# Reading an antibody interface with a Streptomyces phosphopantetheine-binding protein

The target is a phosphopantetheine-binding protein from Streptomyces, or possibly one domain of it. The binder is an antibody Fv, numbered sequentially along each chain.

Target sequence: MNAIQDRVTTILTSKFGVKPEELQGDVVLADLRFDSLALLELALTFSEEFDIFVAHDELSIDHTVIDTVSLVEAKGVSA

Starting design: VH: QVQLVESGGGSVQPGRSLRLSCEASGFTFSEYAMHWVRQPPGKGLEWVSSIFPKGKYKAYADSVKGRFTISRDNARNSLYLQMNSLRLEDTAFYYCAKGGLGDGFNIFIFGYWGQGTLVTVSS VL: QSVLTQPPSASGTPGQRVTISCSGSSSNIGLDGAYWYQQLPGTAPKLLIYRSTNRPSGVPDRFSGSRSGTSASLAISGLRSEDEADYYCAALDFSRFGAWVFGTGTKVTVL

Structure prediction before any mutation:
């Protein structure tokens, strides 16, 4: 189990109202009811929680949750 | 209950500095973005600056960028606005505002406002 | 730099319905909708509507909001004398990270 994936999952369930059962497979953010405000808030939450910079236009409602984990990993975050 | 109390307003000459403070209570301060919004007497509202929960990300209106610095002290539940190189156009009531509605989501919504502190810049 | 456009005034008699428009753009109201604030004389603003249609707890249901494209509207039904106030729309400005823009304001007078 990826430690960054666990932290992203915790953010989604604790701050964005995502239920654990909704995190199965290649679920996309649009299917988790994300909109423009939620994307902005997610980008800012990632930036502060992982001490990185994620611009709001680096996230899309068409991204999967796995894509967001990959984005955080690509910013150089260590587990 | 959410309470926000601004202080530090006053009258100063152009080119001088003031530091505004906002003391917060009734919520977990470190979980919410905080904002400054100003209103010249008899005029409309103008967003000034925002600071995110950990204080790492800040945003400024173009009219104040480079002159004003927002900061927060999460241990003291305090929000600050350092205002340098003050101009006549900075004369306004300055409101402190809490992000969100107190439920921990929607950190950008101006859910609660203080009563404001007056800054007057005049010769 | 960007500003949301509102009519400078609106009026009605007690019991009437008053609407206030707010014109924005695809980079603000068009993405996240509008927020509405009531400012009674001599007081701080109070949130009435967030994200175009939602009322916070404690706001009467005679206040309602809507959005169409890049414009938003606030409706006050059953107008009362205590509704005489300034009303501001606001929006998150997605063209600038973390920025907000306010409307020009509408003074509502109860005749």

The target site centres on a helical stretch where hydrophobic L37, L40 and L44 lie among acidic E41, E48 and E49. It is bordered by K15, F16, D35 and the segment from D51 to H56.

All structures and binding outcomes here are computed estimates, and none has been measured. Each mutant is compared with the baseline, the best design up to that point.

## The loops of the starting interface

What happens with heavy-chain G to D at position 99 and I to Q at position 109? Predicted binding is far weaker. Neither original CDR-H3 residue holds a steady target contact, and the mutant cannot be placed reliably. The polar replacements may disturb the loop's shape, but contacts offer no explanation.

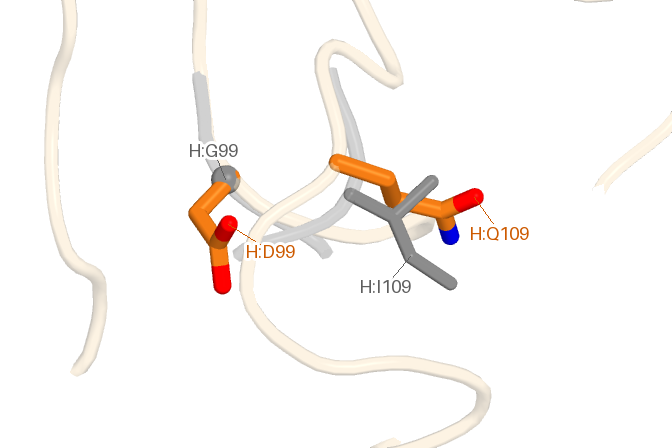
Heavy-chain G99D and I109Q overlaid on the baseline pose, with old side chains gray and new ones orange; target residues, blue in close-ups, are too distant to appear. Dashes in these pictures mark polar contacts in a single prediction; the text goes by what most predictions agree on, which may be fewer bonds.

How does a mutant fare with heavy-chain F to N at position 52 and I to S at position 107, plus light-chain F to L at position 94? It is predicted to bind far more weakly, and its pose is uncertain. Originally, F52 rests against target L44, I107 meets E41, and F94 covers S36 and L40. Shrinking all three plausibly removes too much nonpolar surface.

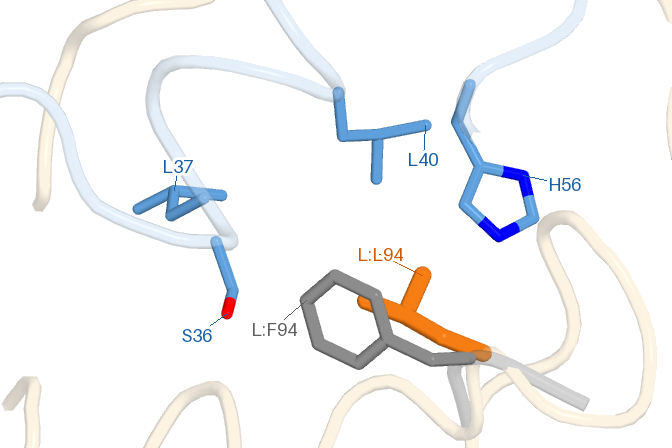
Light-chain F94L overlaid on the baseline pose, beside target S36, L37, L40 and H56.

What if heavy-chain F to N at position 52 comes with K to S at position 54 and F to T at position 105? Predicted binding is again much weaker, with no dependable pose. The edits remove the rings facing target L44, K15 and F16, along with the charge that pairs with E49. Any of these losses could contribute.

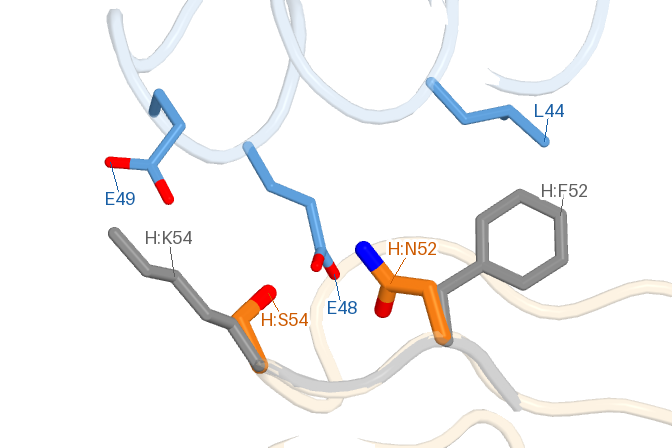
Heavy-chain K54S and F52N overlaid on the baseline pose, near target L44, E48 and E49.

## CDR-H2 and the target's E48 region

What comes of heavy-chain G to Y at position 55 and Y to W at position 57, with light-chain L to I at position 92? Predicted binding is about the same. W57 reaches target L44 and retains F53 but loses tyrosine's hydrogen bond to the I52 backbone. Y55 only grazes E48, I92 loosens the contact with L40, and heavy-chain K54 loses its salt bridge to E49. The added bulk brings no evident net benefit.

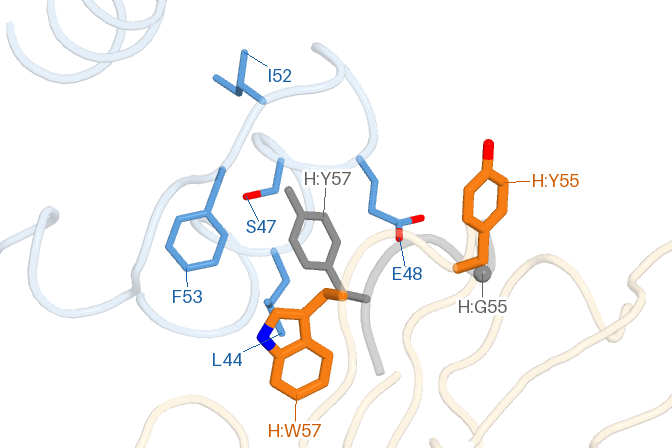
Heavy-chain Y57W and G55Y near target L44, S47, E48, I52 and F53.

Does anything shift with heavy-chain K to R at position 56 and Y to F at position 57, plus light-chain D to S at position 32? Predicted binding hardly changes. R56 trades a salt bridge with target D51 for a hydrogen bond to the E48 backbone, while S32 eases away from L37. F57 lacks the hydroxyl that bonds to I52, suggesting that bond is dispensable here.

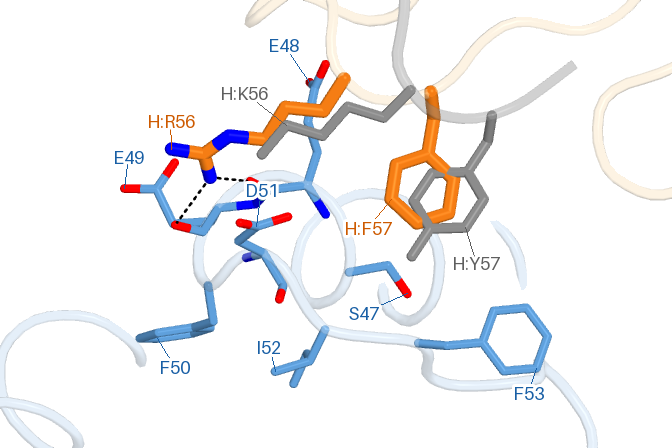
Heavy-chain Y57F and K56R beside the target stretch from S47 to F53.

What does heavy-chain Y to Q at position 57 do alone? It is predicted to strengthen binding. Glutamine gives up target I52 and F53, keeps S47 and E48, and adds L44 contact and a backbone hydrogen bond to E48. A slimmer, flexible side chain may let the loop settle against the helix. This mutant becomes the baseline.

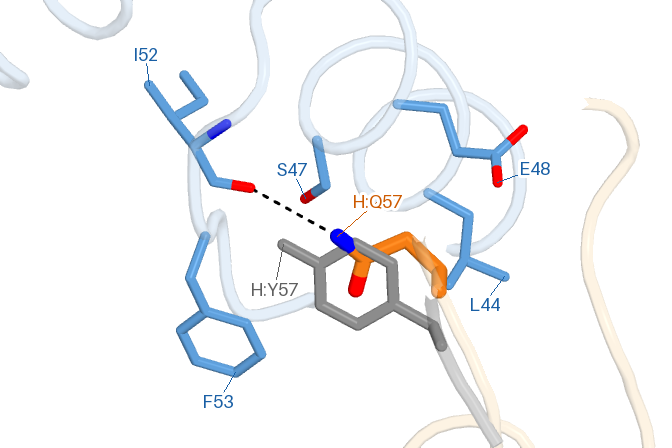
Heavy-chain Y57Q with target L44, S47, E48, I52 and F53.

What follows from heavy-chain P to L at position 53 and N to S at position 106? Predicted binding is much stronger. Proline has no backbone NH to donate, whereas L53 makes a backbone hydrogen bond to target E48. S106, like asparagine, only skims L37 and E41. Elsewhere, heavy-chain F108 gains contact with L44, light-chain F97 meets A43, and the light-chain F94 backbone bonds to H56. The freed NH is an appealing explanation, though neither edit is isolated. Both carry forward.

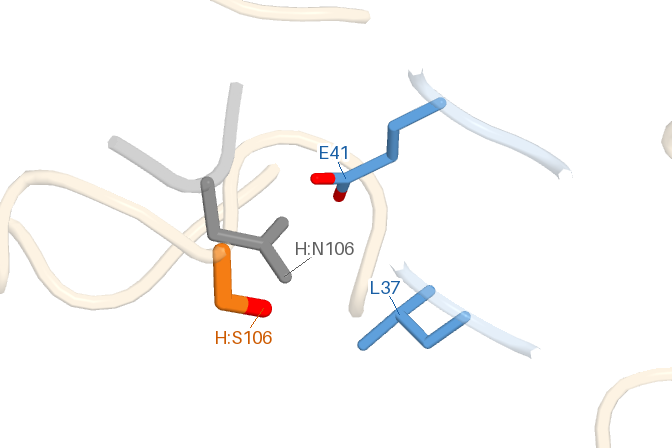
Heavy-chain N106S beside target L37 and E41.

How do heavy-chain L to H at position 53 and F to N at position 105 fare with light-chain L to N at position 31? The mutant is predicted to bind much more weakly. H53 bonds to target E49 and N31 to S36, but position 53 loses its backbone bond to E48, and N105 abandons F16 and A38. The new polar contacts apparently cannot repay these losses.

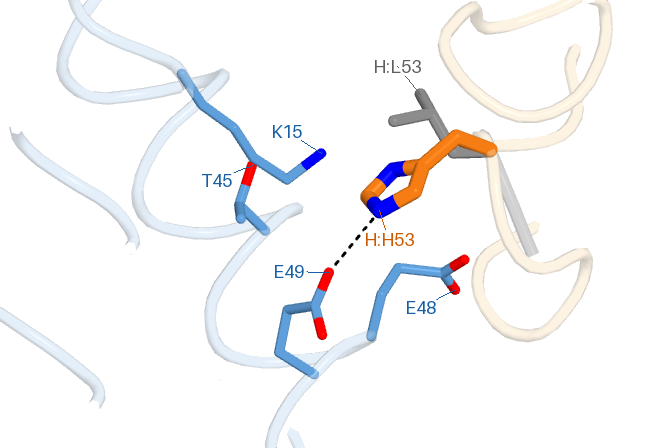
Heavy-chain L53H among target K15, T45, E48 and E49.

## The light chain and the target's leucines

What is the effect of light-chain W to E at position 100? It is predicted to weaken binding. Neither residue steadily touches the target, yet CDR-H3 rearranges, with heavy-chain F108 leaving target E41 and L44 for L37. The tryptophan may support the neighbouring loops, and extra negative charge may suit this acidic target poorly.

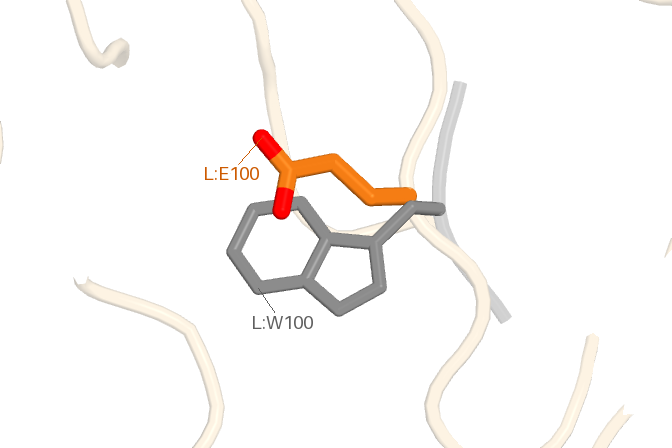
Light-chain W100E, with no target residue near enough to draw.

What about light-chain D to L at position 32? Predicted binding is far weaker. Leucine sits against target S36 and L37, where aspartate only brushes L37. However, backbone bonds from heavy-chain F108 to E41 and light-chain F94 to H56 disappear, as does light-chain F97's contact with A43. A closer local fit seems to shift the wider interface.

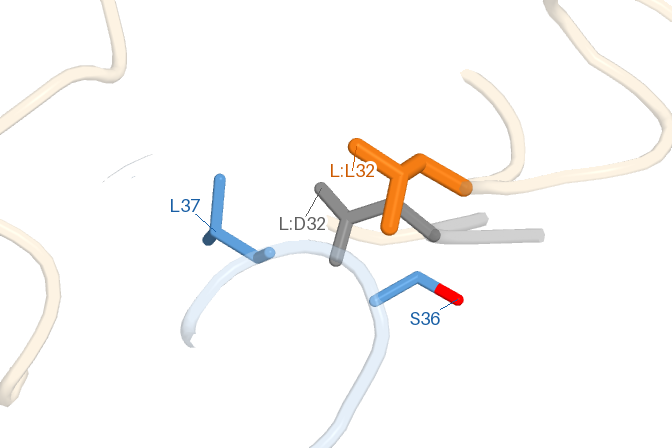
Light-chain D32L beside target S36 and L37.

Where does heavy-chain G to A at position 111, with light-chain G to L at position 98, lead? This mutant is predicted to bind more weakly. A111 stays clear of the target. L98 reaches target L44, where glycine merely skirts L40, but neighbouring F97 loses L40, A43 and A55. That exchange may be costly, though either edit could be responsible.

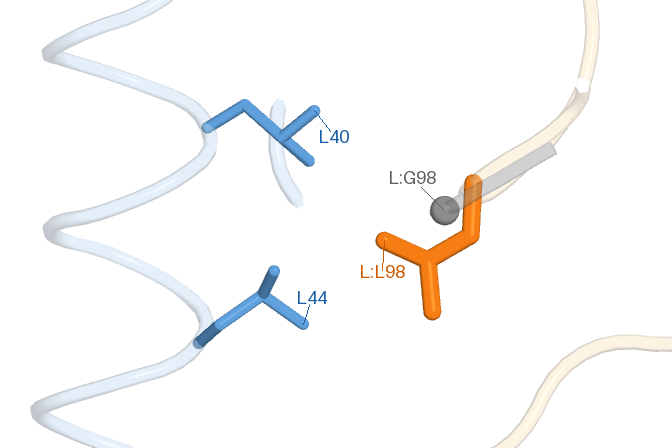
Light-chain G98L near target L40 and L44.

Does light-chain L to I at position 31 matter? Predicted binding is essentially unchanged. Both side chains touch target S36 only lightly, so this edge position seems indifferent to where the chain branches.

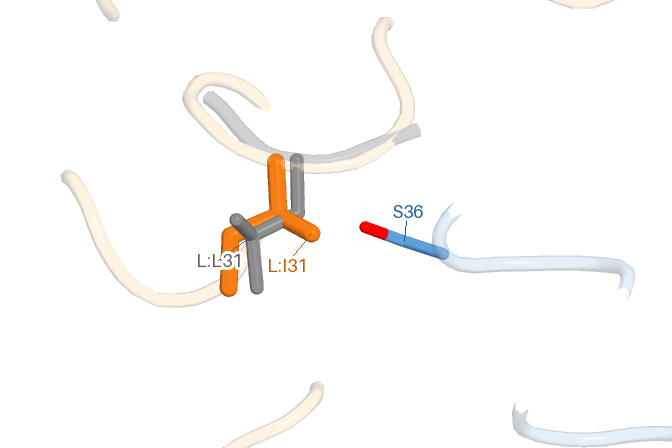
Light-chain L31I next to target S36.

## Around target E41 and L44

What results from heavy-chain F to Y at position 52, G to L at position 104 and F to Y at position 108? Together they are predicted to weaken binding greatly. Y52 keeps its contacts and adds a hydrogen bond to target T45, but Y108 loses E41, and L104 loses glycine's faint touch on K15. Light-chain F94's bond to H56 and F97's contacts with A43 and F53 also vanish. The larger side chains may crowd the interface.

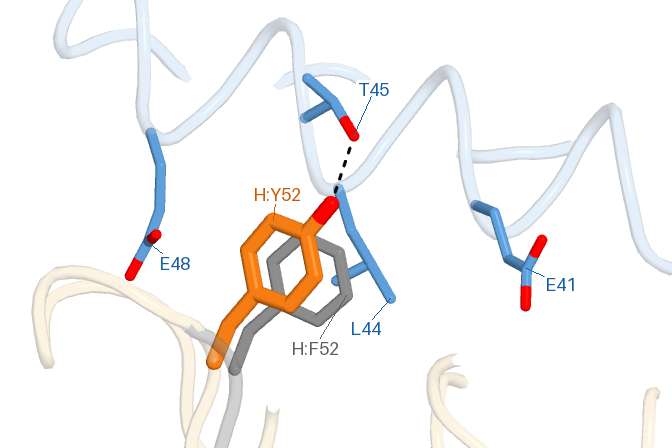
Heavy-chain F52Y facing target E41, L44, T45 and E48.

And heavy-chain F to I at position 52, by itself? Predicted binding is far weaker. Isoleucine keeps target L44 and E48 but loses T45. The backbone bonds from heavy-chain L53 to E48 and light-chain F94 to H56 also go. Hydrophobicity alone appears insufficient, and the flat ring may help position CDR-H2.

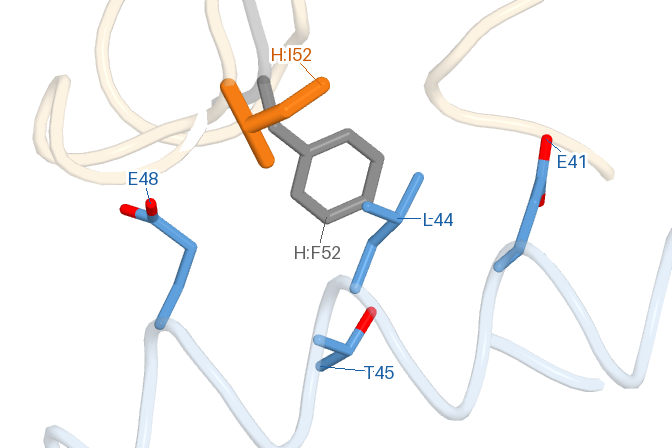
Heavy-chain F52I facing target E41, L44, T45 and E48.

What happens when heavy-chain Y to S at position 32 and I to G at position 109 accompany light-chain G to L at position 98? The mutant is predicted to bind more tightly. L98 again reaches target L44, while S32 and G109 make no steady contact. Heavy-chain F52 trades T45 for E41, F105 gains L37 and E41, and F108 releases L40 and its backbone bond to E41. The smaller residues may give CDR-H3 room to resettle. Since L98 also appears in a mutant with weaker predicted binding, its value may depend on its companions. All three edits join the baseline.

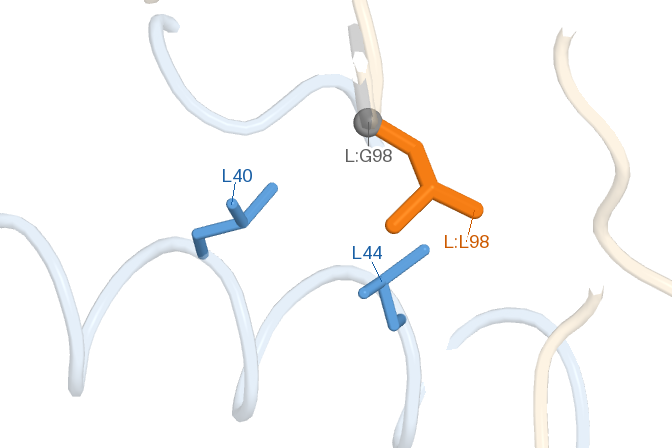
Light-chain G98L with target L40 and L44.

What does returning heavy-chain S to N at position 106 do? Predicted binding stays about level. In this baseline, serine bonds to target E41 through both backbone and side chain, whereas asparagine scarcely reaches it. Heavy-chain F105 also trades L37 and A38 for K15. The contacts do not explain why these losses cost so little, and serine stays.

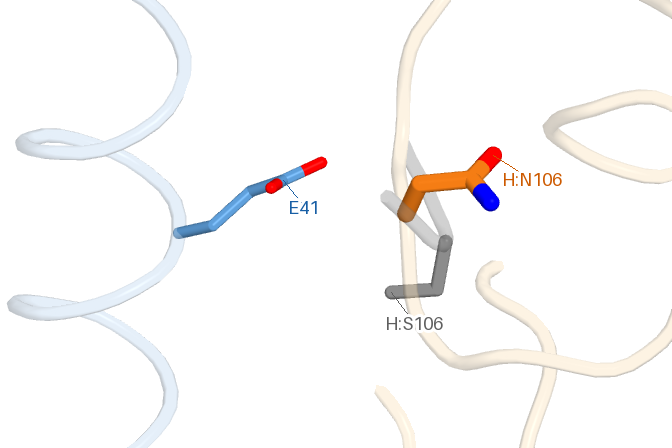
Heavy-chain S106N beside target E41.

How does heavy-chain F to M at position 108 fare with light-chain L to F at position 98? Predicted binding is stronger. M108 keeps the contact with target L37, F98 keeps L44, and light-chain F97 regains L40. Flexible methionine and a broad ring may fit the leucines more snugly, though their contributions cannot be separated. Both edits are kept.

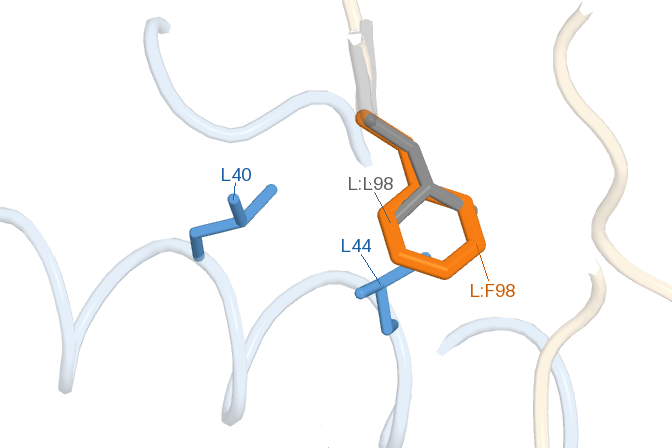
Light-chain L98F near target L40 and L44.

## The whole interface

That last mutant is the best overall, with a confidently modelled interface and far stronger predicted binding than the start. It carries heavy-chain S32, L53, Q57, S106, M108 and G109, and light-chain F98.

Final design: VH: QVQLVESGGGSVQPGRSLRLSCEASGFTFSESAMHWVRQPPGKGLEWVSSIFLKGKQKAYADSVKGRFTISRDNARNSLYLQMNSLRLEDTAFYYCAKGGLGDGFSIMGFGYWGQGTLVTVSS VL: QSVLTQPPSASGTPGQRVTISCSGSSSNIGLDGAYWYQQLPGTAPKLLIYRSTNRPSGVPDRFSGSRSGTSASLAISGLRSEDEADYYCAALDFSRFFAWVFGTGTKVTVL

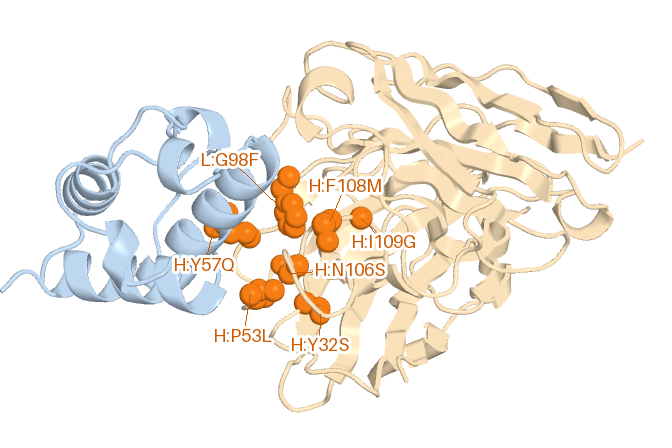
The final complex, with the target pale blue, the binder pale orange and side chains that differ from the start as orange spheres.

The predictions favor nonpolar cover over target L37, L40 and L44. Heavy-chain F52, F105, I107 and M108 provide it, along with light-chain L92, F94, F97 and F98. Phenylalanine at heavy-chain position 52 has the clearest individual support.

For the target's acidic residues, they favor backbone hydrogen bonds, from heavy-chain positions 53 to 57 to E48 and from 106 and 107 to E41. Leucine suits position 53, and flexible glutamine suits 57 better than tyrosine does. Heavy-chain K54 and K56 and light-chain R51 pair with target E49, D51 and D35, respectively, although some mutants lose a salt bridge without an overall predicted penalty.

The predictions argue against stripping out several hydrophobic contacts together, putting leucine at light-chain position 32, or replacing light-chain W100 with an acid. They favor a new contact only when the rest of the interface can accommodate it.